A TonB nanobody, one candidate at a time

The target is the bacterial energy transducer TonB, or a portion of it: MLLGHLEQHRRYPRGAERLRQQGVAYVRFAVDRQGNARNIRIGQSSGHPLLDAETLETVRRGSPVPAPPPEIGGDPVEVMVPVAFFIRRR

The starting binder is a nanobody (VHH): QVQLQESGGGLVQAGGSLRLSCAASGSSGIPYSMGWYRQAPGKQREFVAISIPERDFYAGSVKGRFTISRDNAKNTVYLQMNSLEPEDTAVYYCNVLVGLKLYWGQGTQVTVSA

In silico complex, binder last:
């Protein structure tokens, strides 16, 4: 699952954590048949520039991502996925 | 285009429970993600919970009290809200991601009295 893969590469920005910023950034990018992520940009802002910037870096660090399954046609395949940031109570 | 209809809001005393529903219609595809946001008077809309096919995420303030679930056959997402607090008072909006477009509902009011 692409989102699970991206979660492994997500880091909570230090500045956003100190400010207790939370939210979901929706990131849009193209995935080729080898899983390379290209044209990475924010589709819907989280409302927090630090979280948006980390979202972009999460996709870059996580490339190559899981390749699109064969039943999803196209090369590259455009996707948009949510990247969530939340503060744990513990 | 996709139409979203929230329901299940209302007035409840602190400690009570409510279940929100949001049905998506007008789309030929299953939403990739379905989620809930809320907006209290005078505040910005904030994330509450989001569900993707195999995983759910919650804002820290609601984790352990709220449960998101979905019925893909009906394109419907639910939010079970337990142990409600006055600070949960807000208009709750659902959203869904279908393809490359994010759709929003009109909202349902939740009011939690002390």
């Amino acid at each position: 699952m692409l989102l699970g893969h991206l979660e492994q590469h997500r880091r909570y920005p230090r500045g956003a954590e100190r400010l207790r910023q939370q939210g979901v950034a929706y990131v849009r990018f193209a995935v080729d048949r080898q899983g390379n992520a290209r044209n990475i940009r924010i589709g819907q802002s989280s409302g927090h520039p630090l979280l948006d910037a980390e979202t972009l870096e999460t996709v870059r660090r996580g490339s190559p991502v899981p390749a699109p399954p064969p039943e999803i046609g196209g090369d590259p395949v455009e996707v948009m996925v949510p990247v969530a940031f939340f503060i744990r109570r513990r | 285009q996709v139409q979203l209809q929230e329901s299940g809001g209302g007035l409840v005393q602190a400690g009570g429970s409510l279940r929100l529903s949001c049905a998506a219609s007008g789309s030929s595809g299953i939403p990739y993600s379905m989620g809930w946001y809320r907006q209290a008077p005078g505040k910005q809309r904030e994330f509450v919970a989001i569900s993707i096919p195999e995983r759910d995420f919650y804002a820290g303030s609601v984790k352990g009290r709220f449960t998101i679930s979905r019925d893909n056959a009906k394109n419907t997402v639910y939010l079970q809200m337990n142990s409600l607090e006055p600070e949960d008072t807000a208009v709750y909006y659902c959203n869904v991601l279908v393809g490359l477009k994010l759709y929003w509902g009109q909202g349902t009011q939740v009011t939690v009295s002390a």

The site lies mainly on TonB's strands, at V24, Y26, R28, G43, Q44, E78, V79, M80, P82 and A84. It also takes in helix residues L3 and E7 and loop residues Q22 and F86, so it mixes nonpolar surface with polar and charged groups.

Every structure and every effect on binding described here comes from computation, not experiment. Each candidate is compared with the parent, the best design up to that point. Replacements are always in the binder, numbered sequentially along the chain rather than by an antibody scheme. The first parent is the starting nanobody, which the prediction cannot place reliably on TonB.

Candidate 1. L97->T puts a small polar side chain in CDR3, in place of a leucine with no assignable contacts. Predicted affinity falls. The binding position remains uncertain, so there is no structural explanation to offer.

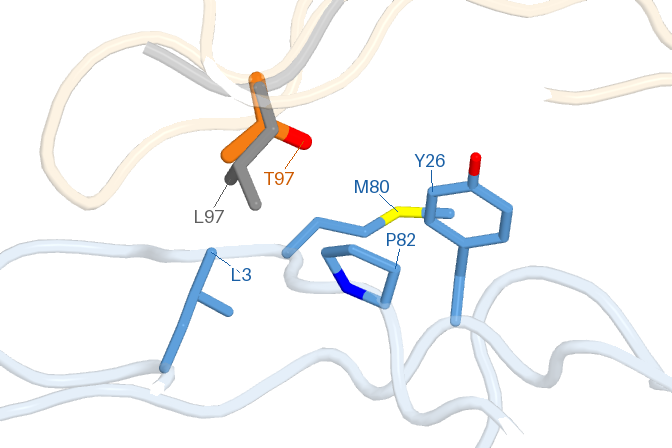
L97->T near TonB L3, Y26, M80 and P82, with the old binder laid onto the new pose; in all close-ups the old side chain is gray, the new one orange and target residues blue. Throughout, dashed lines are the polar contacts of just the one model drawn; some don't hold up in repeat predictions, and the text doesn't count them.

Candidate 2. Y32->W enlarges an aromatic ring in CDR1, where the tyrosine's partners are unknown. The candidate is predicted to bind more weakly. It too lacks a dependable pose, so we cannot tell whether size is responsible.

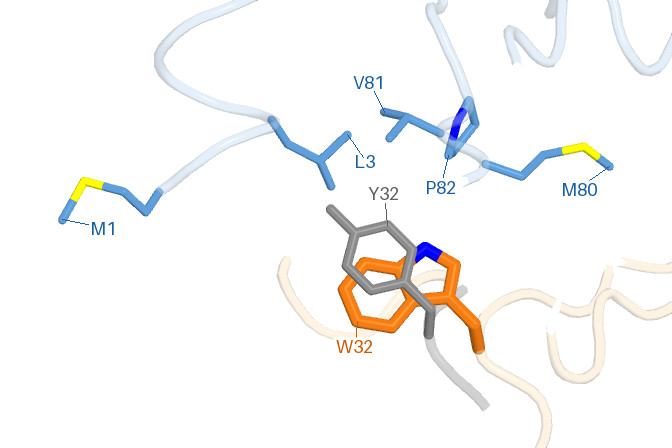
Y32->W with TonB M1, L3, M80, V81 and P82.

Candidate 3. R55->F + F57->D removes a positive charge from CDR2, adds a negative one and relocates an aromatic ring. Neither old residue has established contacts. The pair comes out behind in the prediction, still without a clear placement, and the two effects cannot be separated.

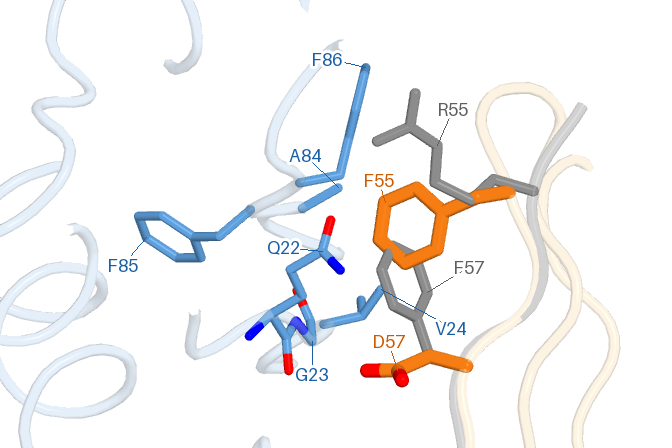
R55->F + F57->D near TonB Q22, V24, A84 and F86, with the old binder laid onto the new pose.

Candidate 4. A59->Y + L102->S adds bulk in CDR2 and trades a CDR3 leucine for a small hydroxyl side chain, both at positions with unknown partners. Predicted affinity is lower. No trustworthy interface emerges to show why.

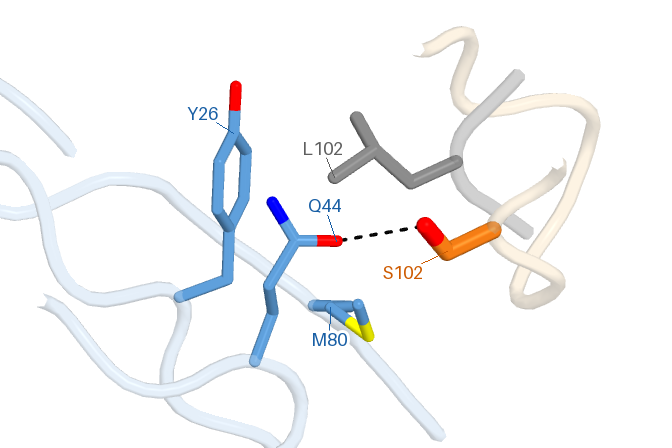
L102->S with TonB Y26, Q44 and M80.

Candidate 5. S33->H introduces an imidazole ring at a CDR1 serine whose contacts are undefined. This is expected to reduce affinity. Histidine needs more room than serine, but the pose is too uncertain to demonstrate crowding.

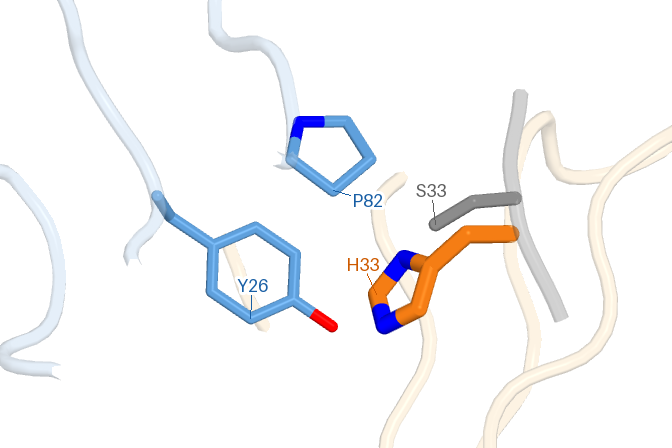
S33->H with TonB Y26 and P82.

Candidate 6. E54->P + L97->R stiffens the CDR2 backbone while removing an acid, and puts a positive charge in CDR3. Neither original side chain has a known partner. Predicted affinity falls, and with the complex unresolved, either change could be responsible.

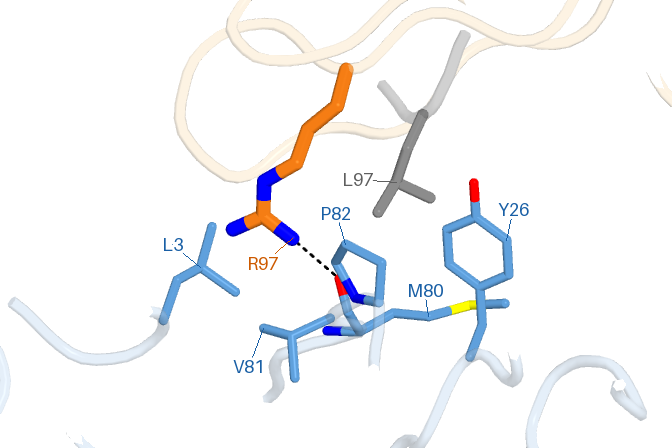
L97->R with TonB L3, Y26, M80, V81 and P82.

Candidate 7. S33->W + R55->M brings a large ring into CDR1 and an uncharged chain into CDR2, again with no earlier contacts to consult. The design is predicted to bind more weakly and has no reliable pose. Both larger residues at 33 have now accompanied a decline, though only histidine was tested alone.

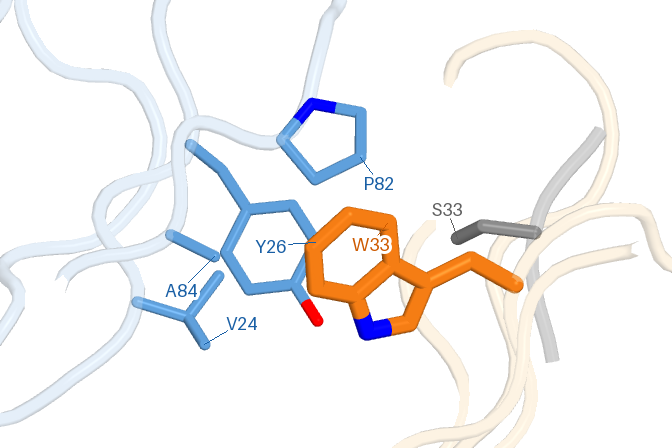
S33->W with TonB V24, Y26, P82 and A84.

Candidate 8. R55->L + L100->R in effect moves a positive charge from CDR2 to CDR3, between two positions without defined contacts. It comes out behind in the prediction. The placement stays doubtful and reveals no cause.

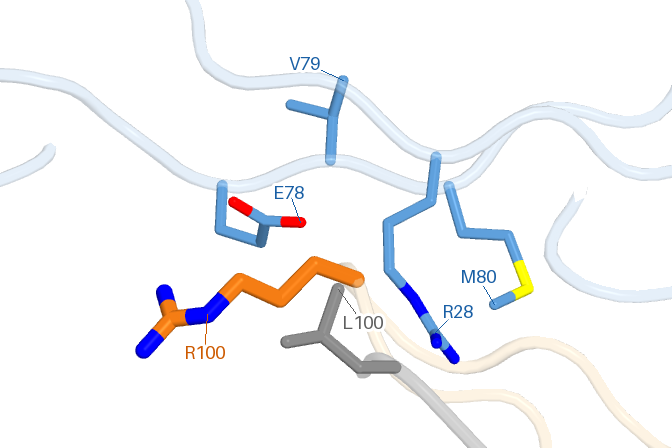
L100->R with TonB R28, E78, V79 and M80.

Candidate 9. F57->N + L97->I exchanges a CDR2 ring for a small amide and a CDR3 leucine for its isomer. What the old residues touch is unknown. Predicted affinity is lower, with no credible pose. Although isoleucine is the milder change, that does not prove asparagine is the cause.

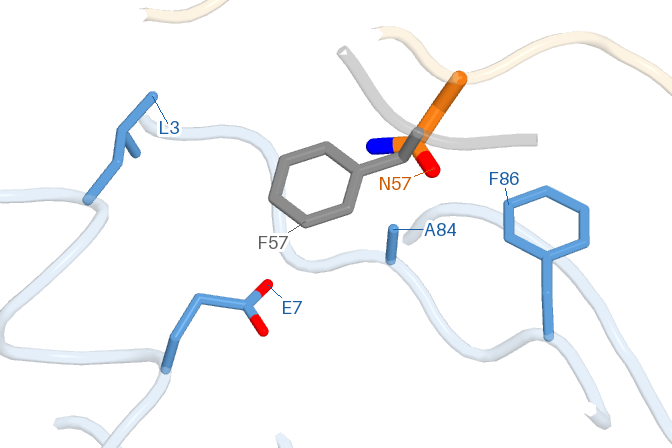
F57->N with TonB L3, E7, A84 and F86.

Candidate 10. Y32->D + L100->R puts opposite charges into CDR1 and CDR3, replacing uncharged residues with no established partners. The combination is expected to reduce affinity. Charges are costly to bury, but the uncertain structure cannot say whether that happens here.

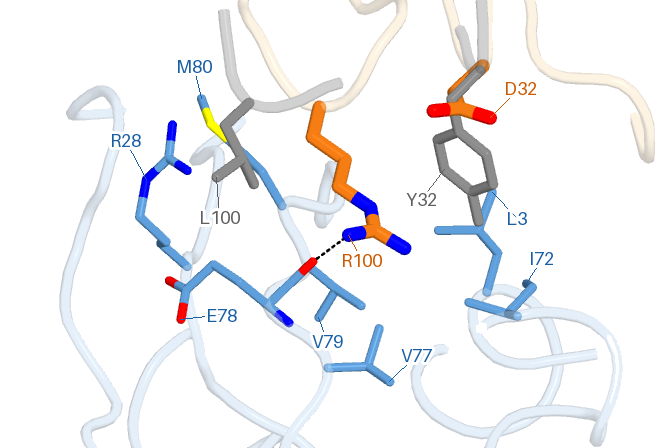
Y32->D + L100->R with TonB L3, R28, E78, V79 and M80.

Candidate 11. R55->M + L97->K takes a positive charge out of CDR2 and places one in CDR3, where contacts are likewise undetermined. Predicted affinity falls and the pose remains unsettled. Every replacement of R55 so far has come with a second change, so its own role is untested.

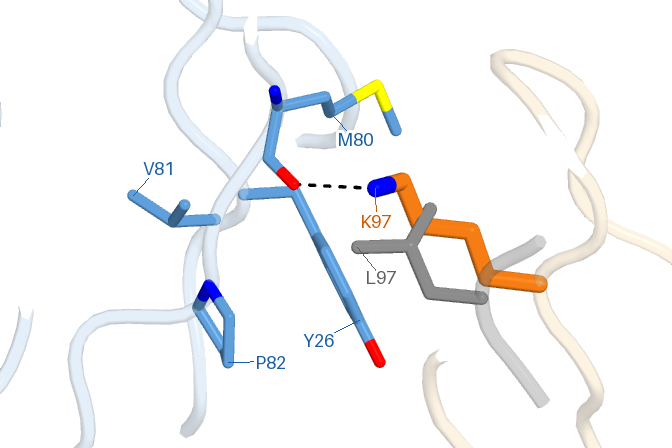
L97->K with TonB Y26, M80, V81 and P82.

Candidate 12. L100->V shortens a CDR3 side chain by one carbon; the leucine has no assignable contacts. Predicted affinity rises sharply, and this becomes the parent. The nanobody now takes a well-defined position, with V100 resting against TonB R28, E78, V79 and M80. Valine branches close to the backbone and favors extended conformations, so it may fit these strands better than leucine or arginine. Because the replacement stands alone, it earns the credit.

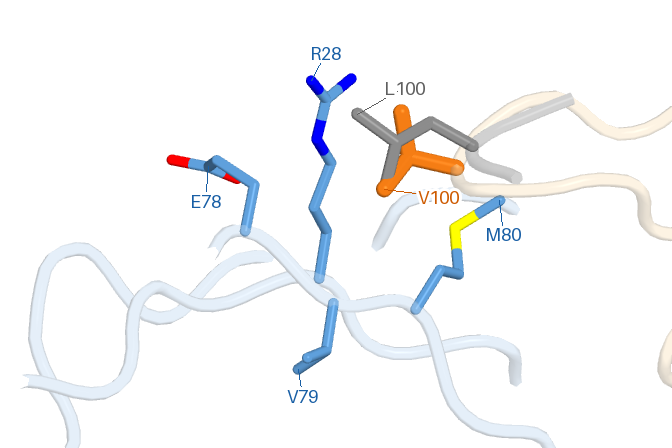
L100->V with TonB R28, E78, V79 and M80.

Candidate 13. D56->L + F57->Y alters two neighbors in CDR2. D56 makes no consistent contact with TonB, while F57 lies against its A84 and F86. The candidate is predicted to bind much more tightly, and both replacements are carried forward. Y57 keeps the same partners, and L56 has no steady ones. The new contacts lie nearby: binder I52 meets TonB P82, and binder R55 meets L3 and E7. The loop may be seating better as a whole, but neither replacement can be credited separately.

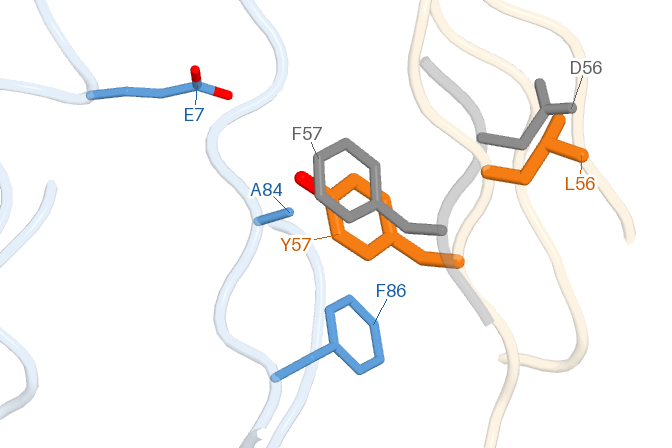
D56->L + F57->Y with TonB E7, A84 and F86.

Candidate 14. R55->Y replaces a CDR2 arginine that lies against TonB L3 and E7 and forms a salt bridge with E7. Predicted affinity is far lower, so the parent stays. Tyrosine still touches both helix residues but cannot make the salt bridge. With the same neighbors retained, the lost charge pair is the likely cause.

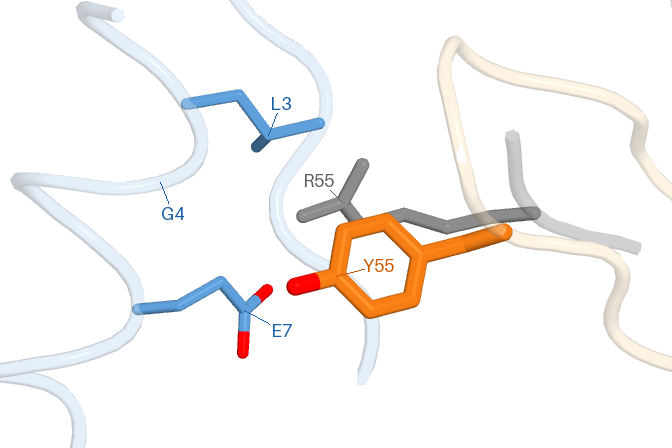
R55->Y with TonB L3, G4 and E7.

Candidate 15. I52->Y + G99->S enlarges a CDR2 residue that sits on TonB P82 and a CDR3 glycine that only grazes M80. Predicted affinity is essentially unchanged, and neither replacement is kept. Y52 reaches L3 as well as P82, while S99 still just brushes M80. Hydrogen bonds appear from binder S33 to TonB Y26 and from binder Y37 and N95 to TonB Q44, but R55 loses its packing against E7. Gains and losses may cancel; added contacts do not guarantee tighter predicted binding.

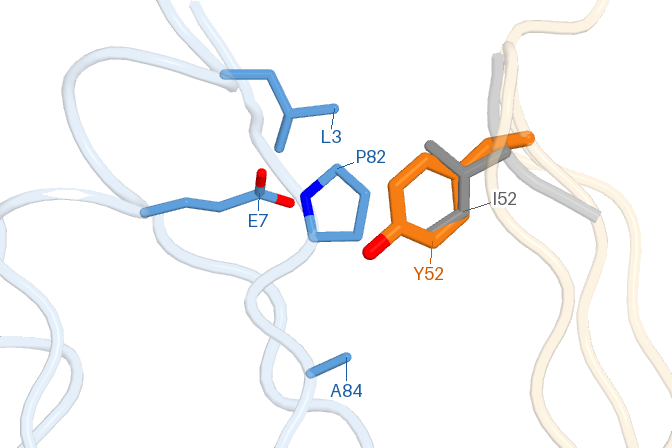
I52->Y with TonB L3, E7, P82 and A84.

Candidate 16. V100->E + L102->S makes two nonpolar CDR3 residues polar. In the parent, V100 contacts TonB R28, E78, V79 and M80, and L102 contacts Y26 and Q44. The pair comes out far behind in the prediction and is dropped. The nanobody shifts to a different pose, where E100 touches TonB G15 and hydrogen-bonds to its backbone, and S102 scarcely reaches P49. Losing two nonpolar anchors probably undoes the original fit, and glutamate might also be repelled by E78, though the individual effects are unknown.

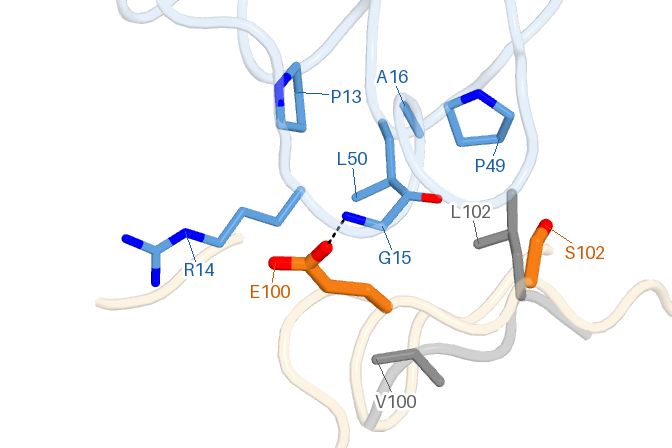
V100->E + L102->S near TonB P13, R14, G15, A16, P49 and L50, with the old binder laid onto the new pose.

Candidate 17. Y32->I + P53->Y replaces a CDR1 tyrosine that rests on TonB P82 and a CDR2 proline with no consistent target contact. Predicted affinity is higher, and both are retained. I32 keeps the P82 contact, Y53 reaches L3, and the hydrogen bonds from binder S33 to Y26 and N95 to Q44 appear. Binder F47 leaves V24, and R55 gives up its packing on L3 and E7 while keeping the salt bridge. The new ring covering L3 may help, as may the more compact residue on P82. The hydrogen bonds are a less convincing explanation on their own, since candidate 15 has them too.

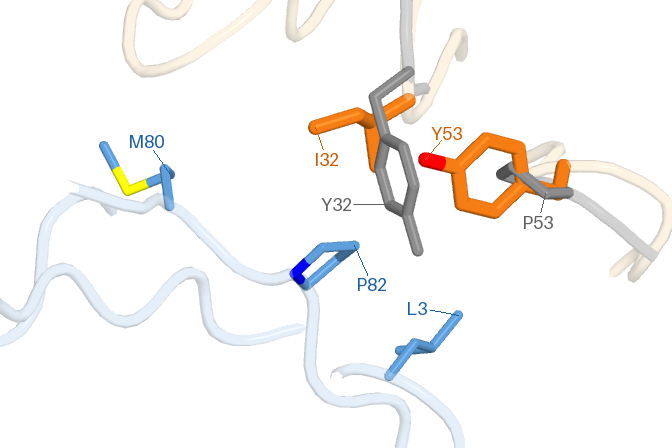
Y32->I + P53->Y with TonB L3, M80 and P82.

The best design overall is candidate 17, which carries Y32->I + P53->Y + D56->L + F57->Y + L100->V. Its modelled interface is well defined, and its predicted affinity is far higher than that of the start.

Its sequence is: QVQLQESGGGLVQAGGSLRLSCAASGSSGIPISMGWYRQAPGKQREFVAISIYERLYYAGSVKGRFTISRDNAKNTVYLQMNSLEPEDTAVYYCNVLVGVKLYWGQGTQVTVSA

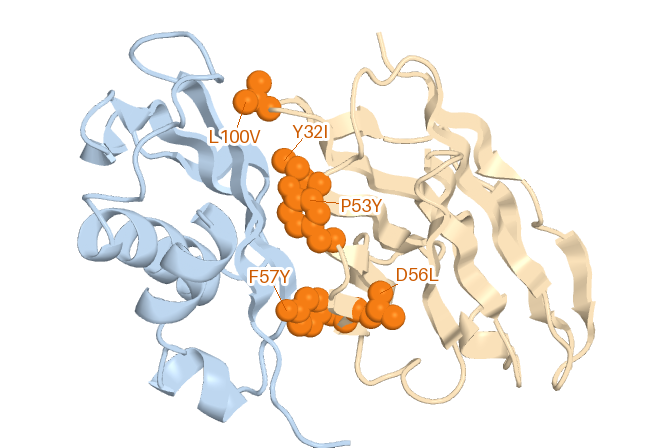
The final complex, with TonB pale blue, the binder pale orange and side chains that differ from the start shown as orange spheres.

For this target, the predictions favor broad nonpolar coverage of the strands, with a charge pair at the helix. The clearest evidence supports a compact valine at binder position 100, against TonB R28, E78, V79 and M80, and arginine at 55, paired with TonB E7. Binder leucines 97 and 102 flank TonB Y26, also reaching M80 and Q44 respectively, and isoleucines 32, 50 and 52 together cover TonB V24 and P82. Aromatic binder residues complete the patch: Y53 on L3, Y57 on A84 and F86, and F47 on F86. Binder S33 offers a hydrogen bond to TonB Y26, as N95 and W104 do to Q44, although several of these supporting residues were never varied.

The predictions argue against losing the positive charge at 55, and against making 100 and 102 polar together. More tentatively, because those comparisons lack reliable poses and often involve paired changes, they discourage bulky residues at 33, polar or charged residues at 97, tryptophan at 32 and removal of the ring at 57.